Changing a minibinder against a Tenderia Lcl domain

Target, an Lcl C-terminal domain-containing protein from Tenderia, or possibly one domain of it: MLSVPAMAQTCDDDKVASAPTSRFKQGNGETVTDSKTGLTWLRCGLGMRWDGASCTGQTLTYDWHSAQRAIEELNRAKRGGRSDWRLPTAAELQSIVETQCFKPAINLDVFPYTPESGFWTDTEAAGFNPRAMIIHFIHGGEYVANKNQSWRVRPVAD

Starting minibinder: MSDDEYKYVELYVRDLDTGEPFPLGRFSGLNPKLDTILEVVRELVKDSDNFELEIRIIRKKKKK

The two are predicted to dock like this:
């Protein structure tokens, strides 16, 4: 069975990029450091692997608590040469949204094969059912999600 | 139709078992389109059988 065609990102050439490639410095291969925020990001969403040039495989989904445990495993394995990975805050994840684009709203040269889906943050919202924010990269919007739902993860470090 | 009719869109989902609304988000301008926002909402509520969606569209004041 053939898979659905790859994402057809749409970008408005008349707008100024909010997350241009020049803003990000390559770290030790699979990481980039954002010169605007000083934050270091994994280039691949969790579940994918860095092959030396790009991301391969597919992202996995996690409920919020499983996401935190996956981050702990990432730190034990010293992924990207670091042991201080964490979930980003909603503001931090919003900072890598590319407002010039949608489907997905992210710089695919910096973050290859990012799906147009929701990504967990560490920004919580209290209520009857425990909730936390996601950033959904179909358009970069922020949404409140129940922590038992499954979304994707992009680790960040200071 | 022309461009920036809306100041922002607010989305709320109310759990009909508890009656408590919670905001899904606030989006200014007309990017993204409402259909795109609704795709995300469907994803967020796909495991819920008993909810109500409220969409508030706050119009931008023309001129001044």
């Amino acid at each position: 069975m053939l898979s659905v065609p790859a994402m057809a990102q749409t970008c408005d050439d008349d707008k100024v990029a909010s997350a241009p490639t020049s803003r990000f410095k390559q770290g030790n291969g699979e990481t980039v450091t954002d010169s605007k925020t000083g934050l270091t990001w994994l280039r691949c969403g969790l579940g994918m692997r860095w092959d030396g040039a790009s991301c391969t495989g597919q992202t996995l989904t996690y409920d919020w608590h499983s996401a935190q445990r996956a981050i702990e495993e990432l730190n034990r394995a010293k992924r990207g040469g670091r042991s201080d990975w964490r979930l980003p805050t909603a503001a931090e994840l919003q900072s890598i949204v590319e407002t010039q684009c949608f489907k997905p709203a992210i710089n695919l040269d910096v973050f290859p094969y990012t799906p147009e889906s929701g990504f967990w943050t560490d920004t919580e919202a209290a209520g009857f059912n425990p909730r936390a924010m996601i950033i959904h990269f179909i358009h970069g919007g922020e949404y409140v999600a129940n922590k038992n739902q499954s979304w994707r993860v992009r680790p960040v470090a200071d | 139709m022309s461009d920036d009719e809306y100041k922002y869109v607010e989305l709320y989902v109310r759990d009909l078992d508890t009656g408590e609304p919670f905001p899904l988000g606030r989006f200014s301008g007309l990017n993204p389109k409402l259909d795109t926002i609704l795709e995300v909402v469907r994803e967020l509520v796909k495991d819920s059988d008993n909810f109500e969606l409220e969409i508030r569209i706050i119009r931008k004041k023309k001129k001044k």

The site combines target strands, carrying Arg131, His136 and Gly141 through Ala145, with loops carrying Phe128, Ile138, His139, Gln149 and Trp151. The binder meets it mainly with its second strand, its helix and the loop between them. Our binder has 64 residues, so any higher number belongs to the target, and lower numbers are the binder's unless stated otherwise.

Every structure and outcome here is a computed prediction, untested by experiment. Each design is made from, and compared with, the best so far, which we call the parent.

We begin with Leu24Trp/Glu43Met, and predicted binding is greatly reduced. In the parent, Leu24 on the second strand grazes Glu142, Tyr143 and Val144, while Glu43 on the helix hydrogen-bonds to His136 and rests against Trp151. The design cannot be placed reliably on the target. Tryptophan may be too bulky, and methionine is a poor hydrogen-bond partner.

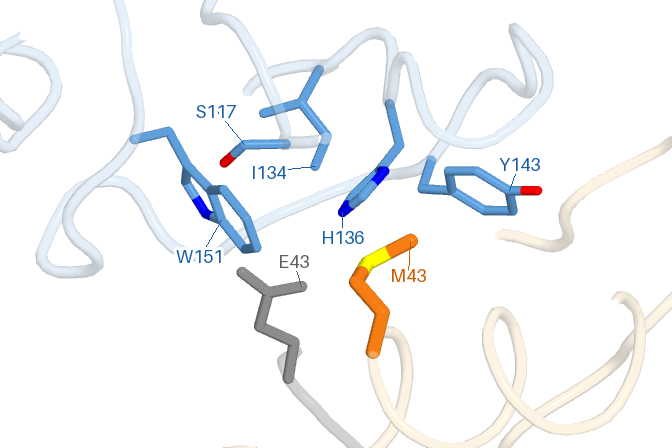
Glu43Met near His136, Tyr143 and Trp151, with the old side chain gray, the new one orange and target residues blue. Only one of the repeated predictions is pictured each time, with dashes for its possible hydrogen bonds; the description keeps to bonds found in a majority of the models.

With Leu11Asp/Leu24Arg, predicted binding is reduced. Leu11, on the first strand, brushes Tyr143, and Leu24 lies close by. Both become charged, and no dependable complex emerges. Charges may be costly to bury beside this aromatic ring.

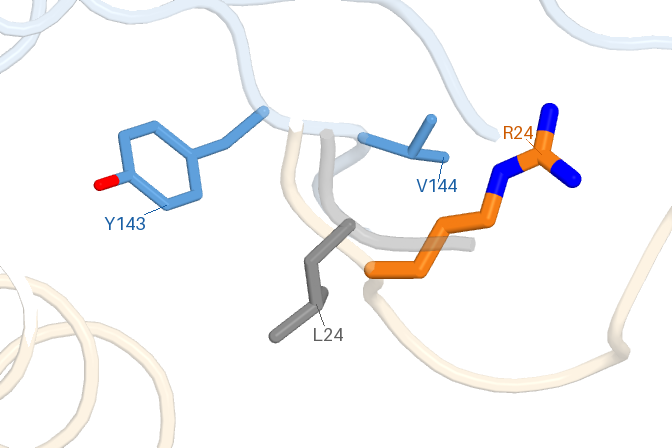
Leu24Arg beside target Tyr143 and Val144.

Phe27Leu/Leu44Ser gives sharply reduced predicted binding. Phe27, on the second strand, covers His139, Gly141 and Tyr143. Leu44, on the helix, sits among Tyr143, Ala145 and Trp151, its backbone hydrogen-bonded to Gln149. The design's position is now uncertain, plausibly because both changes remove hydrophobic surface around Tyr143.

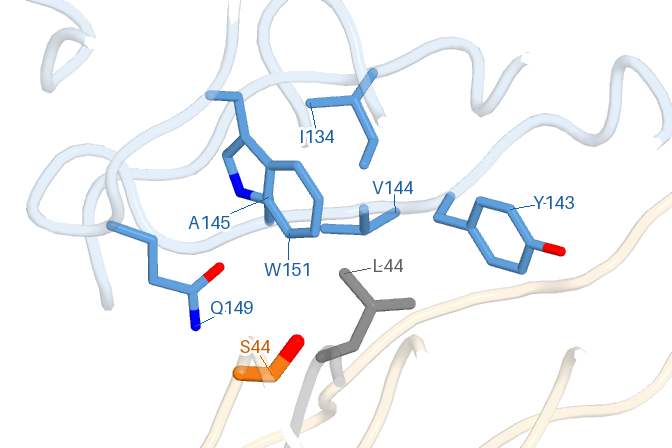
Leu44Ser among target Tyr143, Ala145, Gln149 and Trp151.

Next is Phe22Tyr/Leu30Glu, where predicted binding is improved. On the second strand, Phe22 touches Arg131 and Val144; tyrosine keeps only Arg131, and nearby Glu20 gains contact with Phe128. Loop position 30 has no consistent partner before or after. A more polar ring may suit the arginine, but the contacts do not clearly explain the gain. Both changes carry forward.

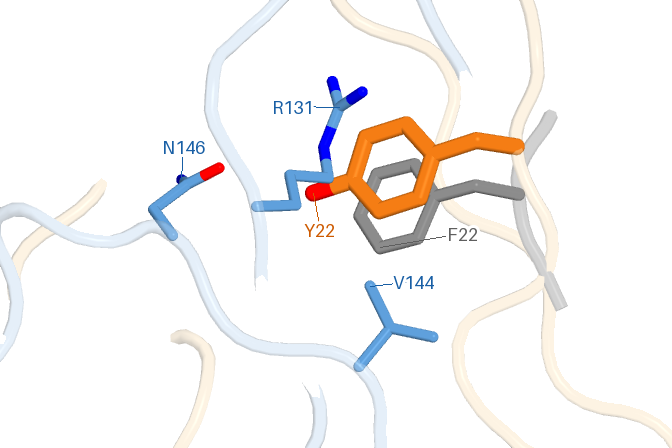
Phe22Tyr near target Arg131, Val144 and Asn146.

For Gly25Trp/Leu44His, predicted binding is heavily reduced. Gly25, on the second strand, only skims Glu142, and Leu44 nestles against Tyr143 and Trp151. No trustworthy arrangement is found. Tryptophan may crowd the target strand, while histidine brings polarity into a hydrophobic patch.

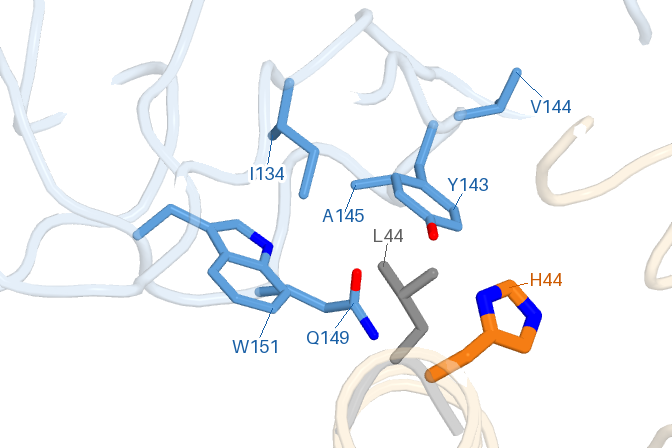
Leu44His, overlaid on the parent's pose, near target Tyr143, Gln149 and Trp151.

Glu20His/Phe27Leu leaves predicted binding reduced. His20, on the second strand, touches Phe128 as the glutamate does. Leu27 keeps His139 and Tyr143 but no longer reaches Gly141, and Glu30 gains a salt bridge with the target's Lys15. Shorter reach at 27 or lost charge at 20 could outweigh that addition.

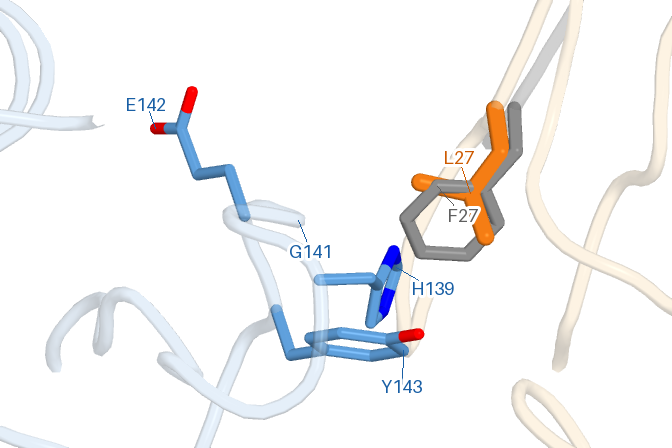
Phe27Leu beside target His139, Gly141 and Tyr143.

On the helix, Glu39Ile/Leu44Thr produces greatly reduced predicted binding. The parent's Glu39 lies at the fringe, near Lys103 and Ile138. The design has no credible placement, so its contacts cannot be read, but short, polar threonine probably cannot fill leucine's place against Tyr143 and Trp151.

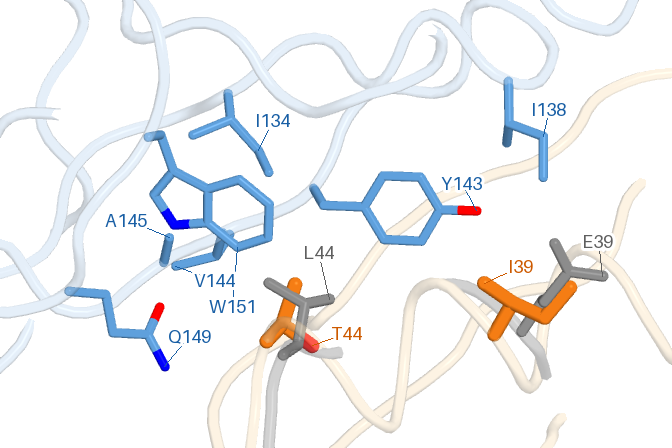
Leu44Thr and Glu39Ile with target Ile138, Tyr143 and Trp151.

Predicted binding for Leu11Tyr/Phe27Tyr is reduced. Tyr11 retains leucine's contact with Tyr143. Tyr27 keeps His139 and Gly141 but loses Tyr143, and both Pro32 and Thr36 come away from His139. Perhaps accommodating the added hydroxyl at 27 loosens this corner.

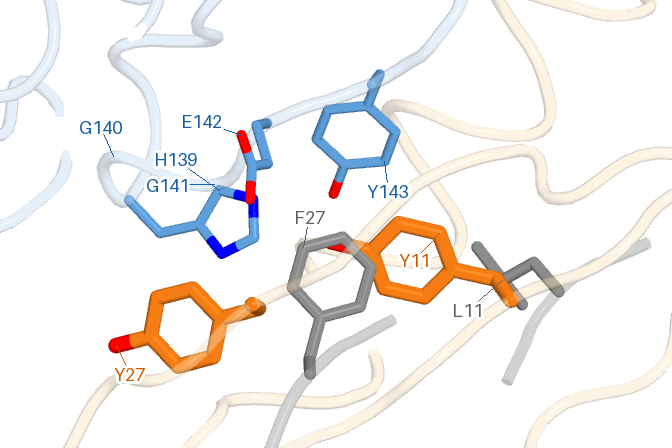
Phe27Tyr and Leu11Tyr near target His139, Gly141 and Tyr143.

Now take Leu11Phe/Tyr22Phe: predicted binding is reduced by a wide margin. Phe11 loses the contact that leucine makes with Tyr143, while the restored Phe22 still lies against Arg131. The visible loss is at 11, although the missing hydroxyl at 22 may also matter.

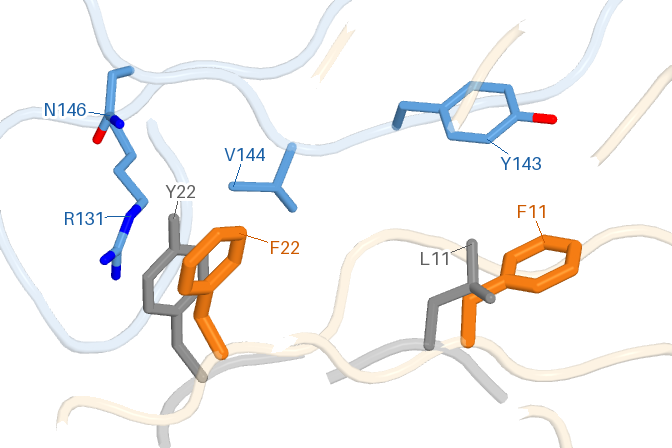
Tyr22Phe and Leu11Phe with target Arg131, Tyr143 and Val144.

With Tyr22His/Pro23Arg, predicted binding is essentially unchanged. His22 stays against Arg131 and adds a hydrogen bond to it. Arg23, like the proline, just grazes Val144, and Glu20 loses Phe128. The gain and loss may cancel, and we keep the parent.

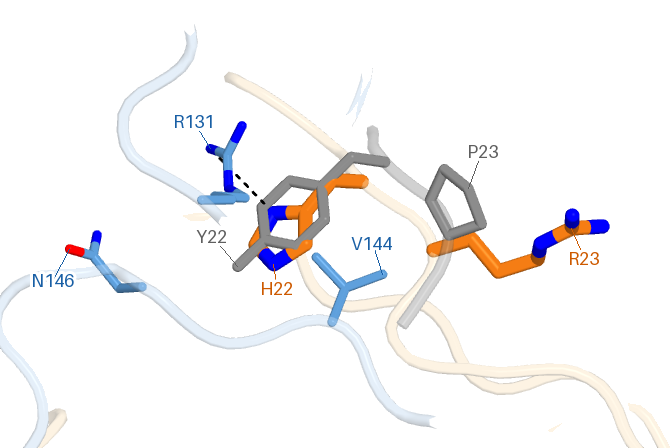
Tyr22His and Pro23Arg near target Arg131 and Val144.

Thr36Ser/Val45Met changes the helix, and predicted binding is improved. Thr36 contacts Ile138 and His139, whereas Ser36 meets Phe102. Val40 gains Ile138, and Phe27 lets go of His139. Position 45 makes no lasting target contact with either side chain. Removing threonine's methyl may let the helix settle differently, though the changes are not tested separately. This becomes the parent.

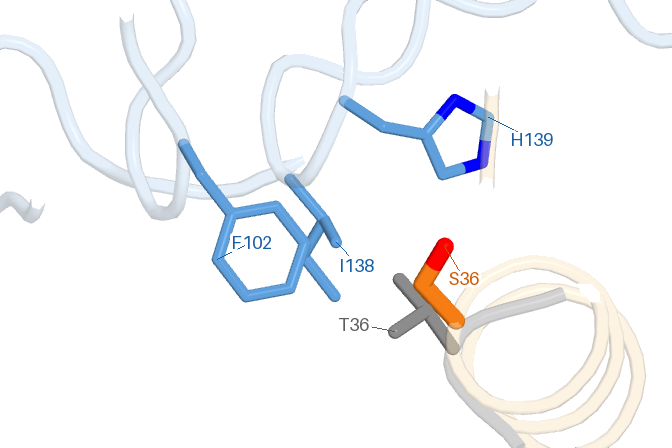
Thr36Ser among target Phe102, Ile138 and His139.

For Glu20Ser/Leu44Arg, predicted binding is steeply reduced. In this parent, Glu20 hydrogen-bonds to Asn129 and forms a salt bridge with Arg131. Serine cannot supply that charge, and arginine puts a long, charged chain where leucine meets Tyr143 and Trp151. Either could explain why no convincing complex forms.

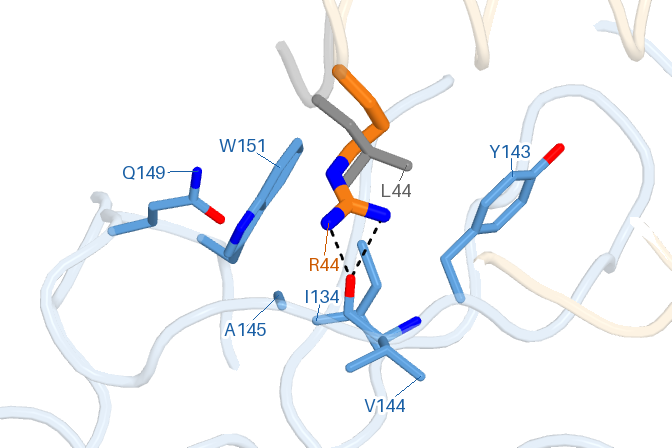
Leu44Arg near target Tyr143, Ala145 and Trp151.

Glu39Gln/Val40Tyr gives much reduced predicted binding. Glu39 here pairs with Lys103 and touches Ile138, while Val40 fits among His136, Ile138 and Tyr143. Glutamine removes the charge, and tyrosine probably overfills the valine's space. The design cannot be positioned with any certainty.

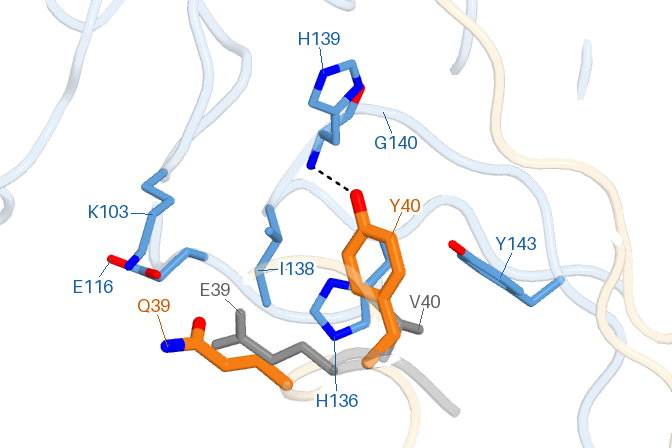
Val40Tyr and Glu39Gln with target Lys103, His136, Ile138 and Tyr143.

When we move to Phe27Met/Lys33Thr, predicted binding is improved. Met27 keeps Gly141 and Tyr143 and recovers His139; loop position 33 stays off the target. Arg26 gains a backbone-to-backbone hydrogen bond with Glu142, and Asn31 bonds to the backbones of Thr99 and Cys101. Glu39 gives up its salt bridge, and Val40 loses Ile138. Flexible methionine may let the strand and loop seat more closely. Both changes enter the parent.

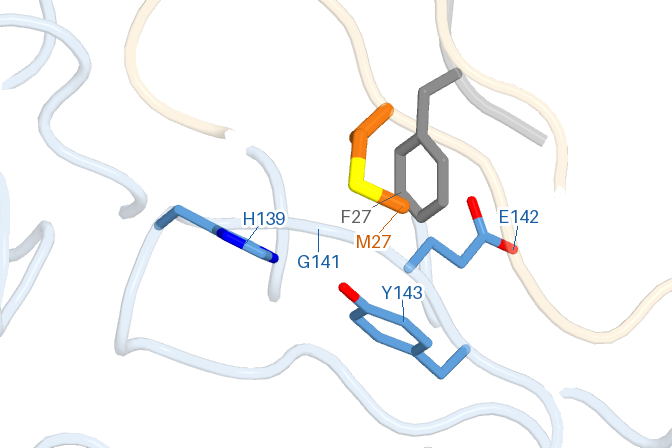
Phe27Met beside target His139, Gly141, Glu142 and Tyr143.

Glu20Trp/Ser36Ile leaves predicted binding greatly reduced. Trp20 abandons the glutamate's salt bridge with Arg131 and hydrogen bond to the Phe128 backbone. Ile36 touches Phe102, Ile138 and His139, but lacks the hydrogen bond that Ser36 now makes to His139. Asn31 loses its hold on Thr99, Cys101 and Phe102. A new bridge from Glu30 to the target's Lys15 apparently cannot repay these losses.

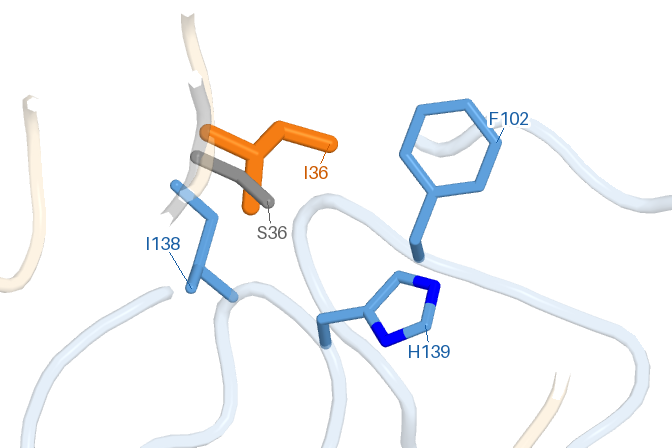
Ser36Ile among target Phe102, Ile138 and His139.

Predicted binding is about unchanged for Val9Ile/Pro32Ala, so the parent stays. Position 9, on the first strand, remains clear of the target. In the loop, Ala32 touches His139 as proline does, and Asn31 trades its Phe102 contact for a hydrogen bond to the target's Lys15. Proline's ring appears dispensable.

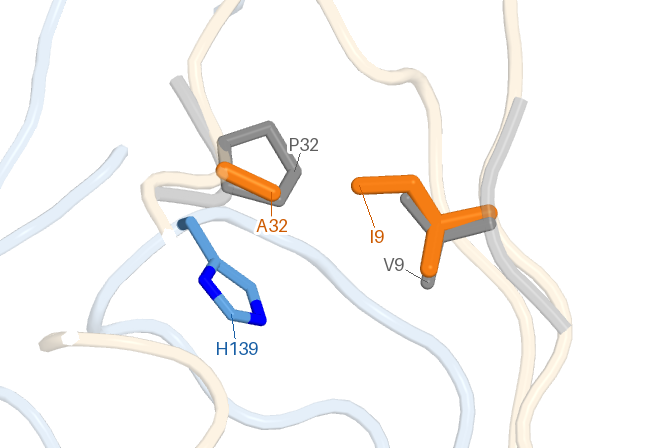
Pro32Ala and Val9Ile, shown with target His139.

With Gly25Lys/Pro32Glu, predicted binding is strongly reduced. Glu32 still touches His139. Lys25 presses against Tyr143, which glycine only skims; Leu11 and Met27 both lose that ring, and Met27 also leaves His139. Met27 gains a backbone bond to Glu142 and Arg26 reaches Met133, suggesting that the new side chain at 25 shifts the strand.

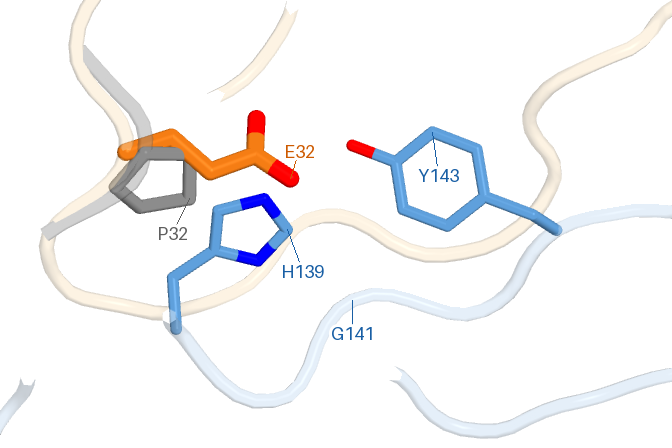
Pro32Glu near target His139, Gly141 and Tyr143.

Gly25Met/Ser36Thr gives far reduced predicted binding. Thr36 keeps Ile138 and the hydrogen bond to His139 but loses Phe102. Met25 occupies Tyr143, and Leu11 and Met27 lose the same contacts as with lysine. Seeing this pattern with both charged and neutral side chains suggests that bulk at 25 is the problem.

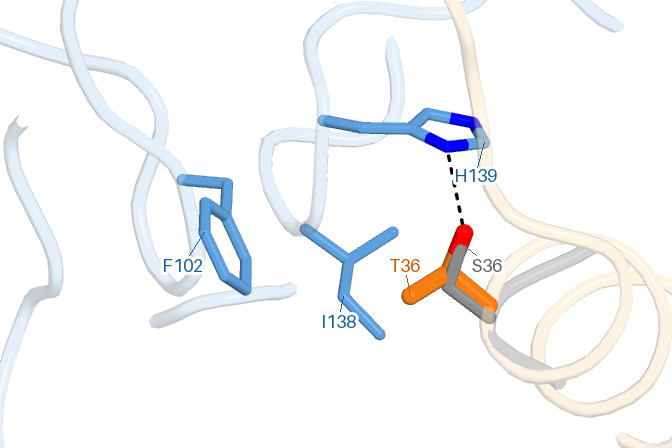
Ser36Thr beside target Phe102, Ile138 and His139.

For Leu24Ile/Glu43Asp, predicted binding is substantially reduced. Ile24 preserves the parent's backbone hydrogen bond with Val144 and adds close contact there, while Asp43 retains His136 and Trp151. Yet the binder shifts. Glu20 loses its bonds to Phe128 and Arg131, and Asn31 its bond to Thr99, although Tyr22 now bonds to Arg131 and Glu39 pairs with Lys103. A shorter acid or a branched strand residue may preserve local contacts at the expense of distant ones.

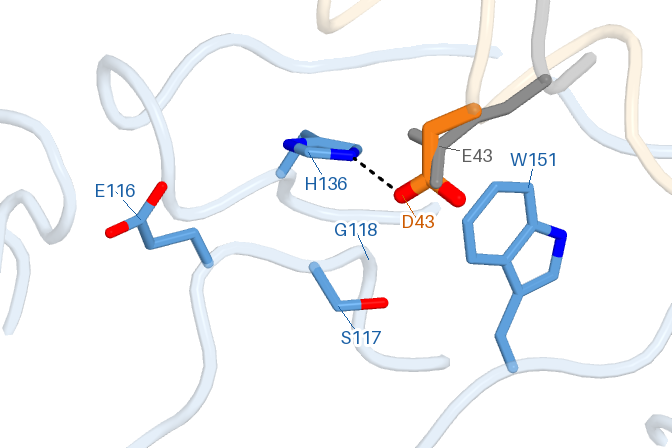
Glu43Asp near target Glu116, His136 and Trp151.

The best design overall carries Phe22Tyr/Phe27Met/Leu30Glu/Lys33Thr/Thr36Ser/Val45Met. Its predicted binding is greatly improved over the start, and its interface is modelled with confidence.

Its sequence: MSDDEYKYVELYVRDLDTGEPYPLGRMSGENPTLDSILEVVRELMKDSDNFELEIRIIRKKKKK

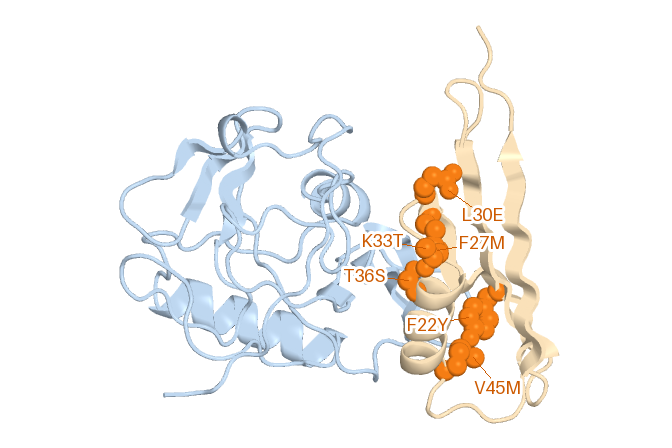
The whole final complex, with the target pale blue, the binder pale orange and side chains that differ from the start as orange spheres.

So what does this target want? Since the changes come in pairs, each preference is an inference. The predictions favor a hydrophobic cluster around Tyr143: leucine at 11, flexible methionine at 27, compact valine at 40 and leucine at 44, which also meets Ala145 and Trp151. They favor a strand lying close along the target's, with Leu24 and Arg26 making backbone bonds to Val144 and Glu142, and glycine between them.

Around that center, they favor well-placed polar groups: glutamate at 20 for Arg131 and the Phe128 backbone, tyrosine or perhaps histidine at 22 against Arg131, and glutamate at 43 for His136. Small serine at 36 bonds to His139 while touching Phe102, and Asn31 reaches the backbones of Thr99 and Cys101. Proline or alanine serves at 32, while the changes at 30, 33 and 45 have no direct target contact to recommend them.

The predictions argue against polar or charged replacements at 44, large side chains at 25 and 40, replacing Leu11 or Leu24, and removing the charge at 20. Above all, they favor preserving the fit of the whole surface over adding a contact that displaces its neighbors.